The starting design is a nanobody that lays its CDR3 along a strand of its target, a bacterial phosphoribosyltransferase family protein.

Target sequence: MYLNGVEPGDRVVIVDDLISTGGTLIGLVEAVRRAGAHVEQIVCVAEKADYAGVERVRDATGLDVTTLVRVSVAGDMSRVLDVNY

Starting nanobody: EVQLVESGGGVVQPGGSLRLSCAASGFTISDYFMYWYRQAAGIERELIASITVYGITKYVDSVKGRFTISRDNSENTMYLQMNSLRAEDTGLYYCASQKIRDGRIATVKPDYWGQGTLVTVSS

The two are predicted to dock like this:
Amino acid sequence: MYLNGVEPGDRVVIVDDLISTGGTLIGLVEAVRRAGAHVEQIVCVAEKADYAGVERVRDATGLDVTTLVRVSVAGDMSRVLDVNY
Amino acid sequence: EVQLVESGGGVVQPGGSLRLSCAASGFTISDYFMYWYRQAAGIERELIASITVYGITKYVDSVKGRFTISRDNSENTMYLQMNSLRAEDTGLYYCASQKIRDGRIATVKPDYWGQGTLVTVSS
Repeated sequence: MYLNGVEPGDRVVIVDDLISTGGTLIGLVEAVRRAGAHVEQIVCVAEKADYAGVERVRDATGLDVTTLVRVSVAGDMSRVLDVNY
Repeated sequence: EVQLVESGGGVVQPGGSLRLSCAASGFTISDYFMYWYRQAAGIERELIASITVYGITKYVDSVKGRFTISRDNSENTMYLQMNSLRAEDTGLYYCASQKIRDGRIATVKPDYWGQGTLVTVSS
């Protein structure tokens, strides 16, 4: 993945709608780091807490993901766990 | 005309507190990420605190727990509460703003800058 406009030494903010497993965010962080830049912050609107994606991103990258809402999905039902804003 | 104007700087003893203000005119801050930068003599300007449009804050380690960034969109003003000040906090403090327009990835590149307010921490 190429990151147009990202140069070595840049600080980068990643903003996403939803984190579940964290695989997409790990890939983005790796791409930013490969370009020689630094990830300053990762913000997601929602976290599917059932998938432990925030923990996985921290384990793989050393970075925290800040989320506004944590939800749990059980069957056909969703439940808000936390709101942070 | 777009302006960011800092105020609240001054001379304070170690351990003291100051509250900086950054008043915006010519645009509304509600759609902007807001930043505080600090520049000590002989050192490049350093990003020390940020606040998103959602109110999510981030700090560099050297100020974490001592400084608090906040925004008041109704007054079009951003603040920096600085507690437990140390000599190494001495410098010019700049506010900056950036509208995040594109995609999921943005480089930190402020659109607008203030002129700076001087903070001196000395006995």

Numbering runs sequentially along each chain, not by an antibody scheme. The binder's Arg104, Ala106 and Val108 form backbone hydrogen bonds with target Val15, Val13 and Arg11, respectively. Phe33 of CDR1 rests on target Val13, while CDR2 covers target Glu40, Gln41, Val43, Thr66 and Leu68. All structures and outcomes here are computed, not measured. Each variant mutates the template, the best binder so far, and is compared with it.

Problem. Ala106 holds target Val13 through its backbone. Suppose A106Y is present: is the nanobody a poorer binder?

Solution. No, it is predicted to be a better one, and A106Y is kept. Tyr106 retains the hydrogen bond and reaches target Val15, probably covering hydrophobic surface that alanine cannot.

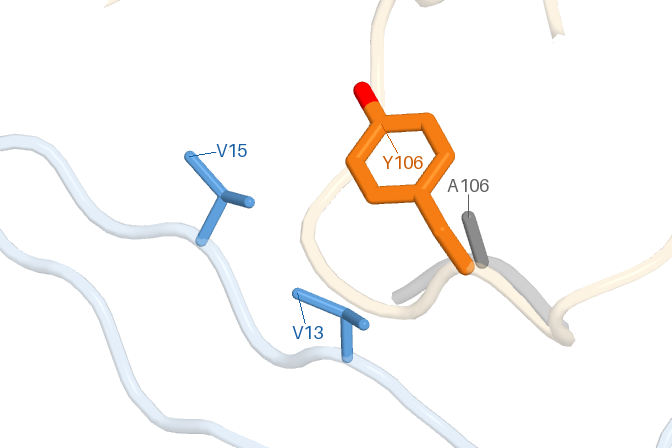
A106Y, with the old side chain gray, the new one orange, and target Val13 and Val15 blue. Throughout, dashed lines are the polar contacts of just the one model drawn; the description keeps to bonds found in a majority of the models.

Problem. Ile105 in CDR3 lies against target Ile14. True or false: with I105F, the nanobody binds less well than the template.

Solution. True, predicted binding falls. The variant cannot be placed reliably, so its contacts are unknown; the ring may be too bulky here.

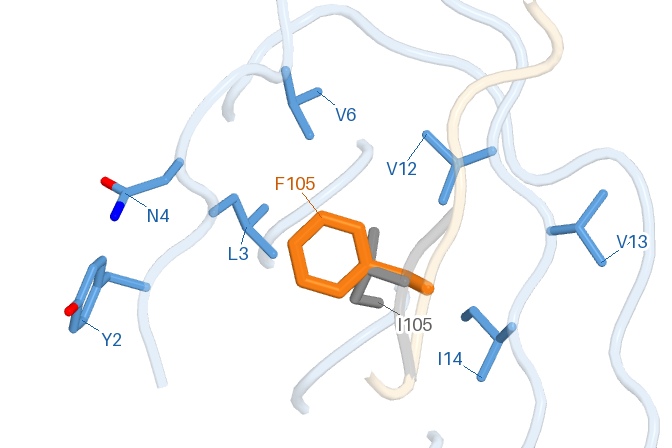
I105F near target Leu3, Val12 and Ile14.

Problem. Ile105 touches target Ile14, and Val108 leans on target Arg11. Which direction does binding move with I105L/V108G?

Solution. Sharply downward in the prediction, with no dependable binding geometry. Both mutations remove beta-branched side chains, which favor strands, so either could unsettle the backbone pairing.

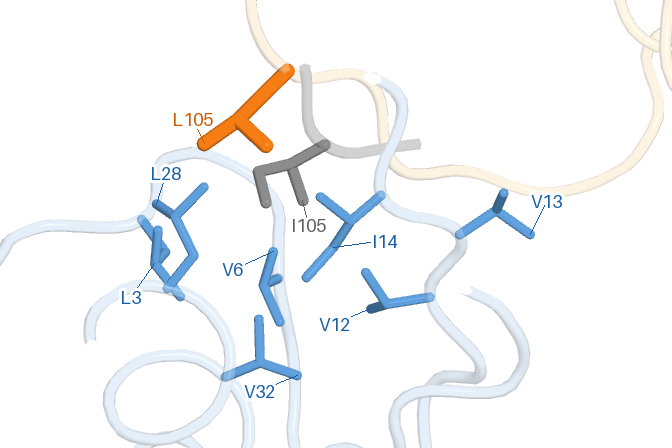
I105L laid onto the earlier design's pose, near target Val12, Ile14 and Leu28.

Problem. Phe33 contacts target Val13, and Val108 target Arg11. What happens to binding with F33Y/V108T?

Solution. It is predicted to deteriorate greatly, and the binder's placement becomes uncertain. Each mutation puts a hydroxyl on a nonpolar contact, where burial may be costly, but their effects cannot be separated.

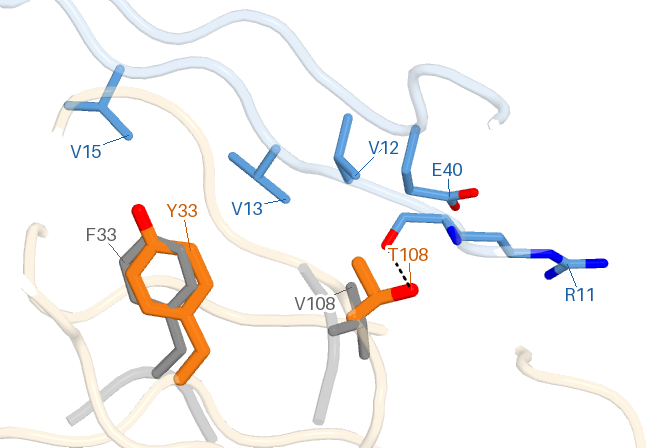
F33Y/V108T near target Arg11, Val13 and Val15.

Problem. Ile56 in CDR2 meets target Val43, Thr66 and Leu68. Does binding get worse or better with I56V?

Solution. Better, by prediction, and I56V joins the template. Val56 keeps target Val43 and Thr66 but gives up Leu68. The contacts do not explain the gain.

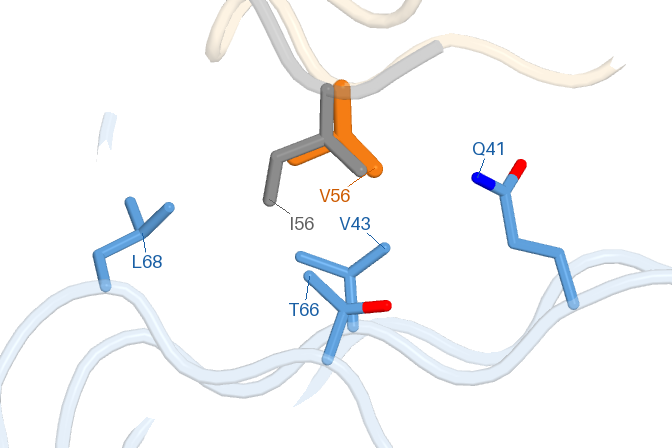
I56V with target Val43, Thr66 and Leu68.

Problem. Gly103 in CDR3 only grazes target Val15. Would G103E strengthen the grip?

Solution. No, modelled binding stays roughly where it was, and the template stands. Glu103 makes equally little contact, which suggests room for a side chain but little for it to do.

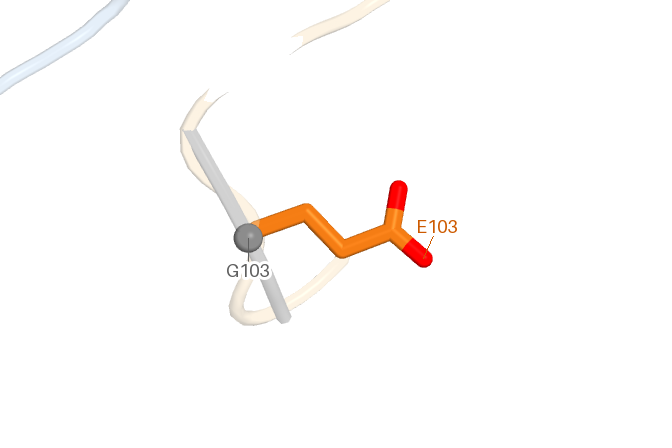
G103E, with no target residue close enough to draw.

Problem. Thr57 in CDR2 brushes target Gln41. Suppose T57G is present: does the binder become poorer?

Solution. Yes, it is predicted to be poorer. Gly57 still skims target Gln41, but Arg104 loses its packing against target Val15, and Ile105 against target Ile14. Glycine's flexibility may loosen how the whole binder sits.

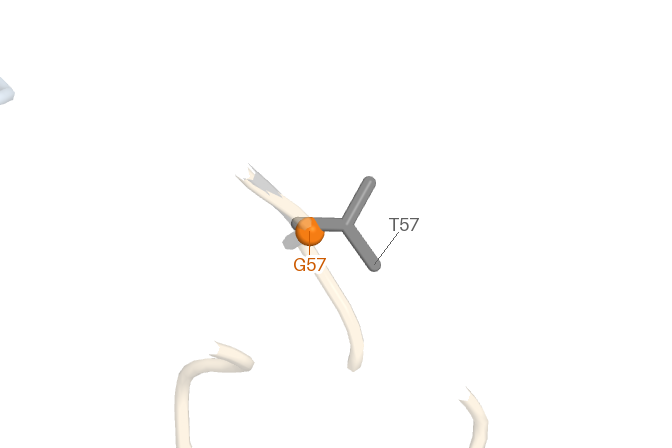
T57G, with no target residue near enough to show.

Problem. Arg104 contacts target Val15 and forms a salt bridge with Asp16; Thr107 touches target Val6 and Asp10. True or false: R104W/T107L binds less well than the template.

Solution. True, predicted binding is far weaker. Trp104 keeps the backbone bond and meets target Asp16, Thr24 and Leu28, but has no salt bridge, while Leu107 loses target Val6. The missing charge is a plausible cause, though neither mutation is isolated.

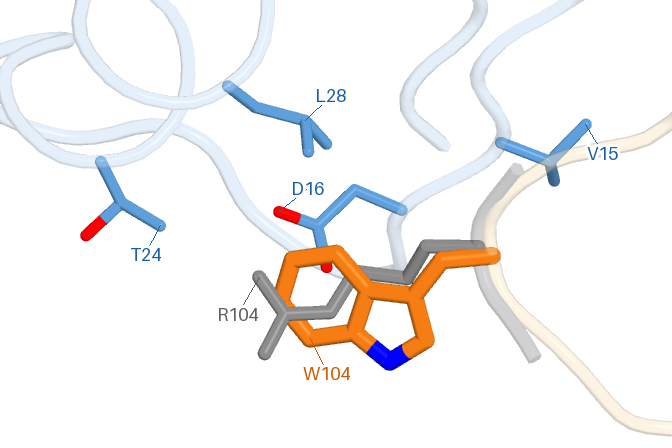
R104W with target Val15, Asp16, Thr24 and Leu28.

Problem. Val108 pairs with and rests against target Arg11. Which direction does binding move with V108I?

Solution. Upward in the prediction, so V108I is kept. Ile108 preserves both contacts and adds target Val13 and Glu40. Its extra carbon probably fills space while retaining a shape suited to a strand.

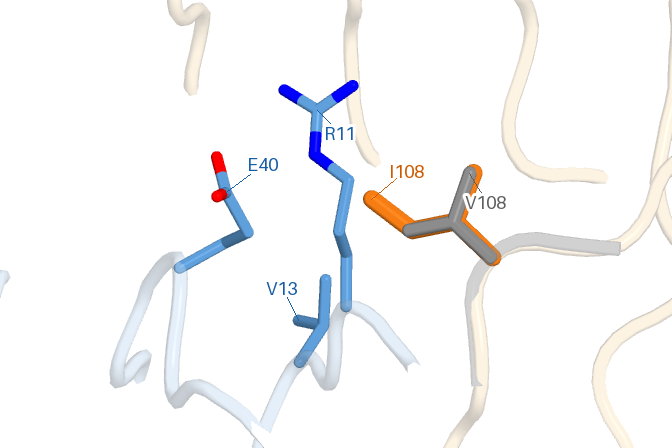
V108I with target Arg11, Val13 and Glu40.

Problem. Gly103 hardly reaches target Val15, while Ile105 now touches target Ile14 and Leu28. What happens to binding with G103E/I105V?

Solution. It is predicted to improve, and both mutations carry forward. Glu103 stays peripheral, and Val105 contacts target Leu3 instead. Because G103E alone is neutral on an earlier template, the smaller branched side chain at 105 is the likelier contributor.

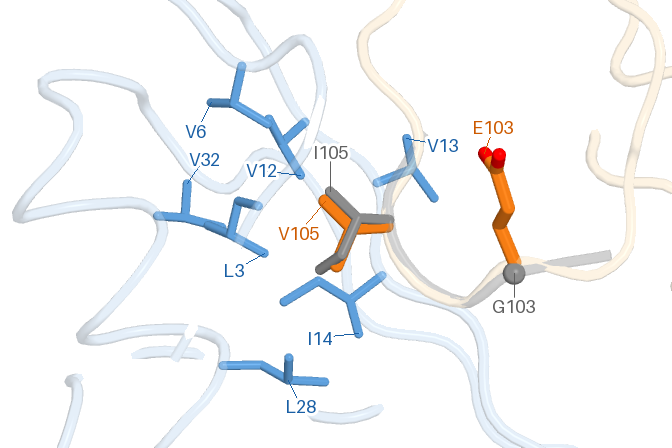
G103E/I105V near target Leu3, Ile14 and Leu28.

Problem. Thr107 sits against target loop residues Val6 and Asp10, while Lys109 in CDR3 has no lasting partner. Is binding worse or better with T107P/K109R?

Solution. Better, as computed, and both enter the template. Pro107 keeps the loop contacts, while Arg109 hydrogen-bonds to the backbone of target Gly5 and forms a salt bridge with Asp10. A stiffer CDR3 and the new polar contacts may both help.

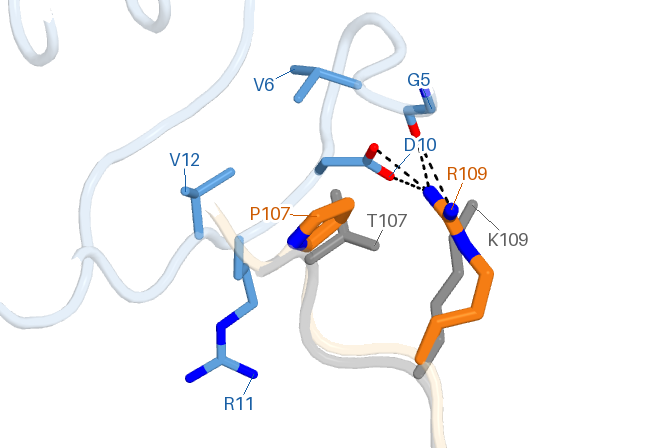
T107P/K109R with target Gly5, Val6 and Asp10.

Problem. Ile108 lies against target Arg11 and Val13. Would I108E strengthen the grip?

Solution. No, the predicted grip weakens greatly, and no reliable pose emerges. Despite the nearby positive charge, this position probably needs nonpolar packing against the target's valine and the arginine's carbon chain.

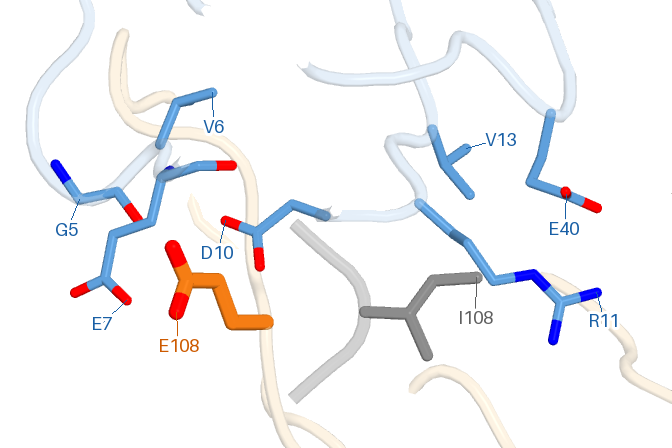
I108E laid onto the earlier design's pose, near target Arg11, Val13 and Glu40.

Problem. Glu103 grazes target Val15; Arg104 engages target Val15, Asp16 and Leu28. Suppose E103K/R104K is present: is the binder poorer?

Solution. No, it is predicted to be about as good, and the template stays. Lys103 remains marginal, and Lys104 reproduces arginine's contacts, salt bridge included. Either long, positive side chain seems to serve at 104.

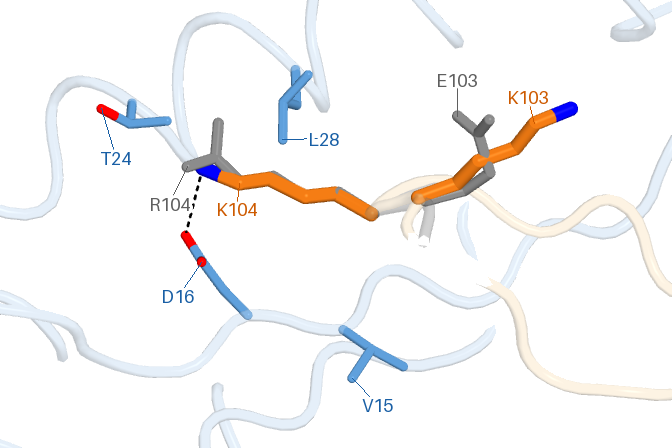
E103K/R104K with target Val15, Asp16 and Leu28.

Problem. Arg104 reaches target Asp16 and Leu28, and Ile108 covers target Arg11 and Val13. True or false: R104S/I108L binds less well than the template.

Solution. True, by a large predicted margin. Ser104 keeps only the backbone bond to target Val15, whereas Leu108 retains isoleucine's contacts. That points to the lost salt bridge and packing at 104, although leucine may contribute.

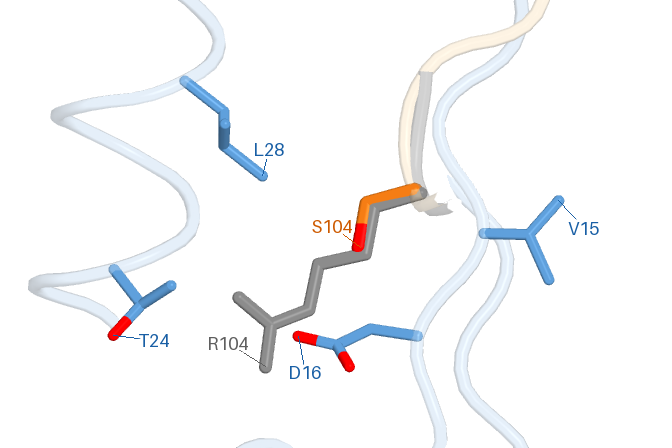
R104S with target Val15, Asp16 and Leu28.

Problem. Lys58 in CDR2 lies along target Glu40 and Gln41. Which direction does binding move with K58R?

Solution. Nowhere; predicted binding stays flat, and Lys58 remains. Arg58 adds a salt bridge to target Glu40 and a hydrogen bond to its backbone. The cost of shedding water may cancel their benefit.

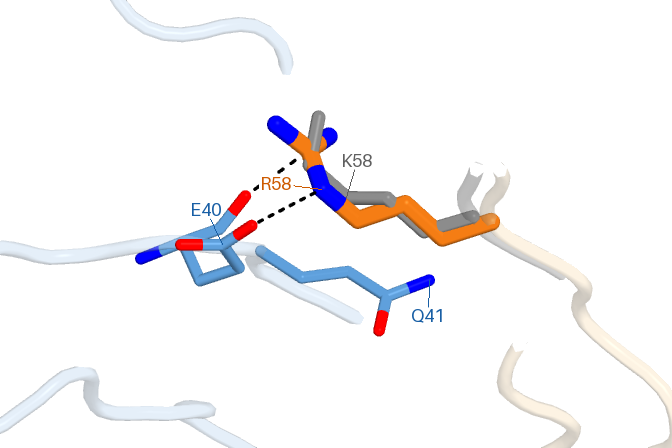
K58R with target Glu40 and Gln41.

Problem. Pro107 touches target Val6 and Asp10. What happens to binding with the reversion P107T?

Solution. It is expected to deteriorate, so proline stays. Thr107 keeps only target Asp10, and Arg104 loses target Leu28. This isolates a benefit of proline, perhaps from holding CDR3 in shape.

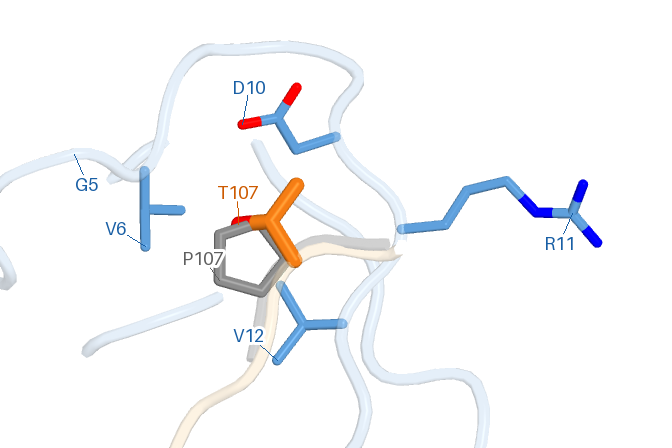
P107T with target Val6 and Asp10.

Problem. Tyr106 contacts target Val13 and Val15, and Arg109 holds target Gly5 and Asp10. Does binding get worse or better with Y106R/R109K?

Solution. Worse, according to the prediction. Both new residues keep the same partners, so the contacts leave the drop unexplained. Arginine may cover target Val15 less well than a ring, or lysine may hold the loop less firmly.

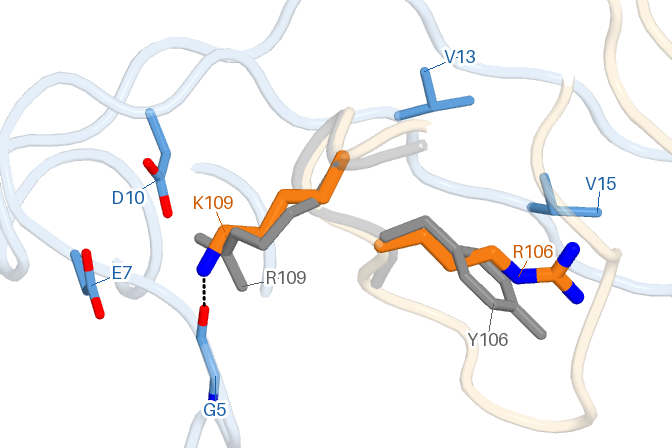
Y106R/R109K with target Gly5, Asp10, Val13 and Val15.

The best design overall carries I56V/G103E/I105V/A106Y/T107P/V108I/K109R and is predicted to bind far better than the start.

Final sequence: EVQLVESGGGVVQPGGSLRLSCAASGFTISDYFMYWYRQAAGIERELIASITVYGVTKYVDSVKGRFTISRDNSENTMYLQMNSLRAEDTGLYYCASQKIRDERVYPIRPDYWGQGTLVTVSS

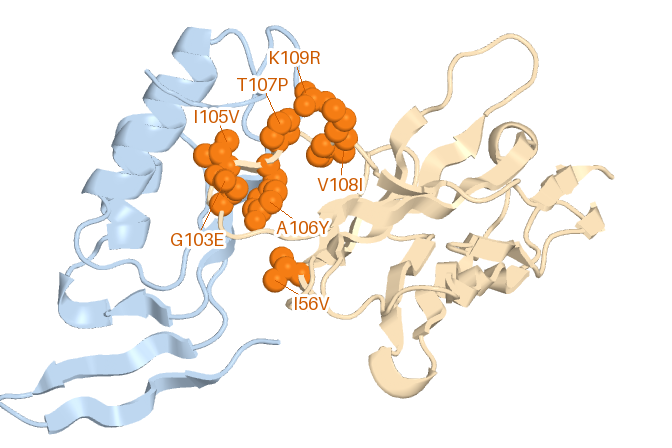
The final complex, with the target pale blue, the binder pale orange, and side chains that differ from the start as orange spheres.

Against this target, the predictions favor a CDR3 whose positions 104, 106 and 108 pair with the backbone of target Val15, Val13 and Arg11. Along that stretch they prefer a long, positive side chain at 104 facing target Asp16, compact valine at 105, tyrosine at 106, proline at 107 and isoleucine at 108. Arg109 complements target Asp10, though it is never changed alone. Alongside, the binder's Phe33, Tyr54 and Val56 supply hydrophobic packing, while position 103 tolerates either charge and 58 accepts lysine or arginine.

The predictions argue against phenylalanine at 105, glutamate at 108 and glycine at 57. Less directly, through paired mutations, they also warn against removing the positive charge at 104 or putting glycine or threonine at 108.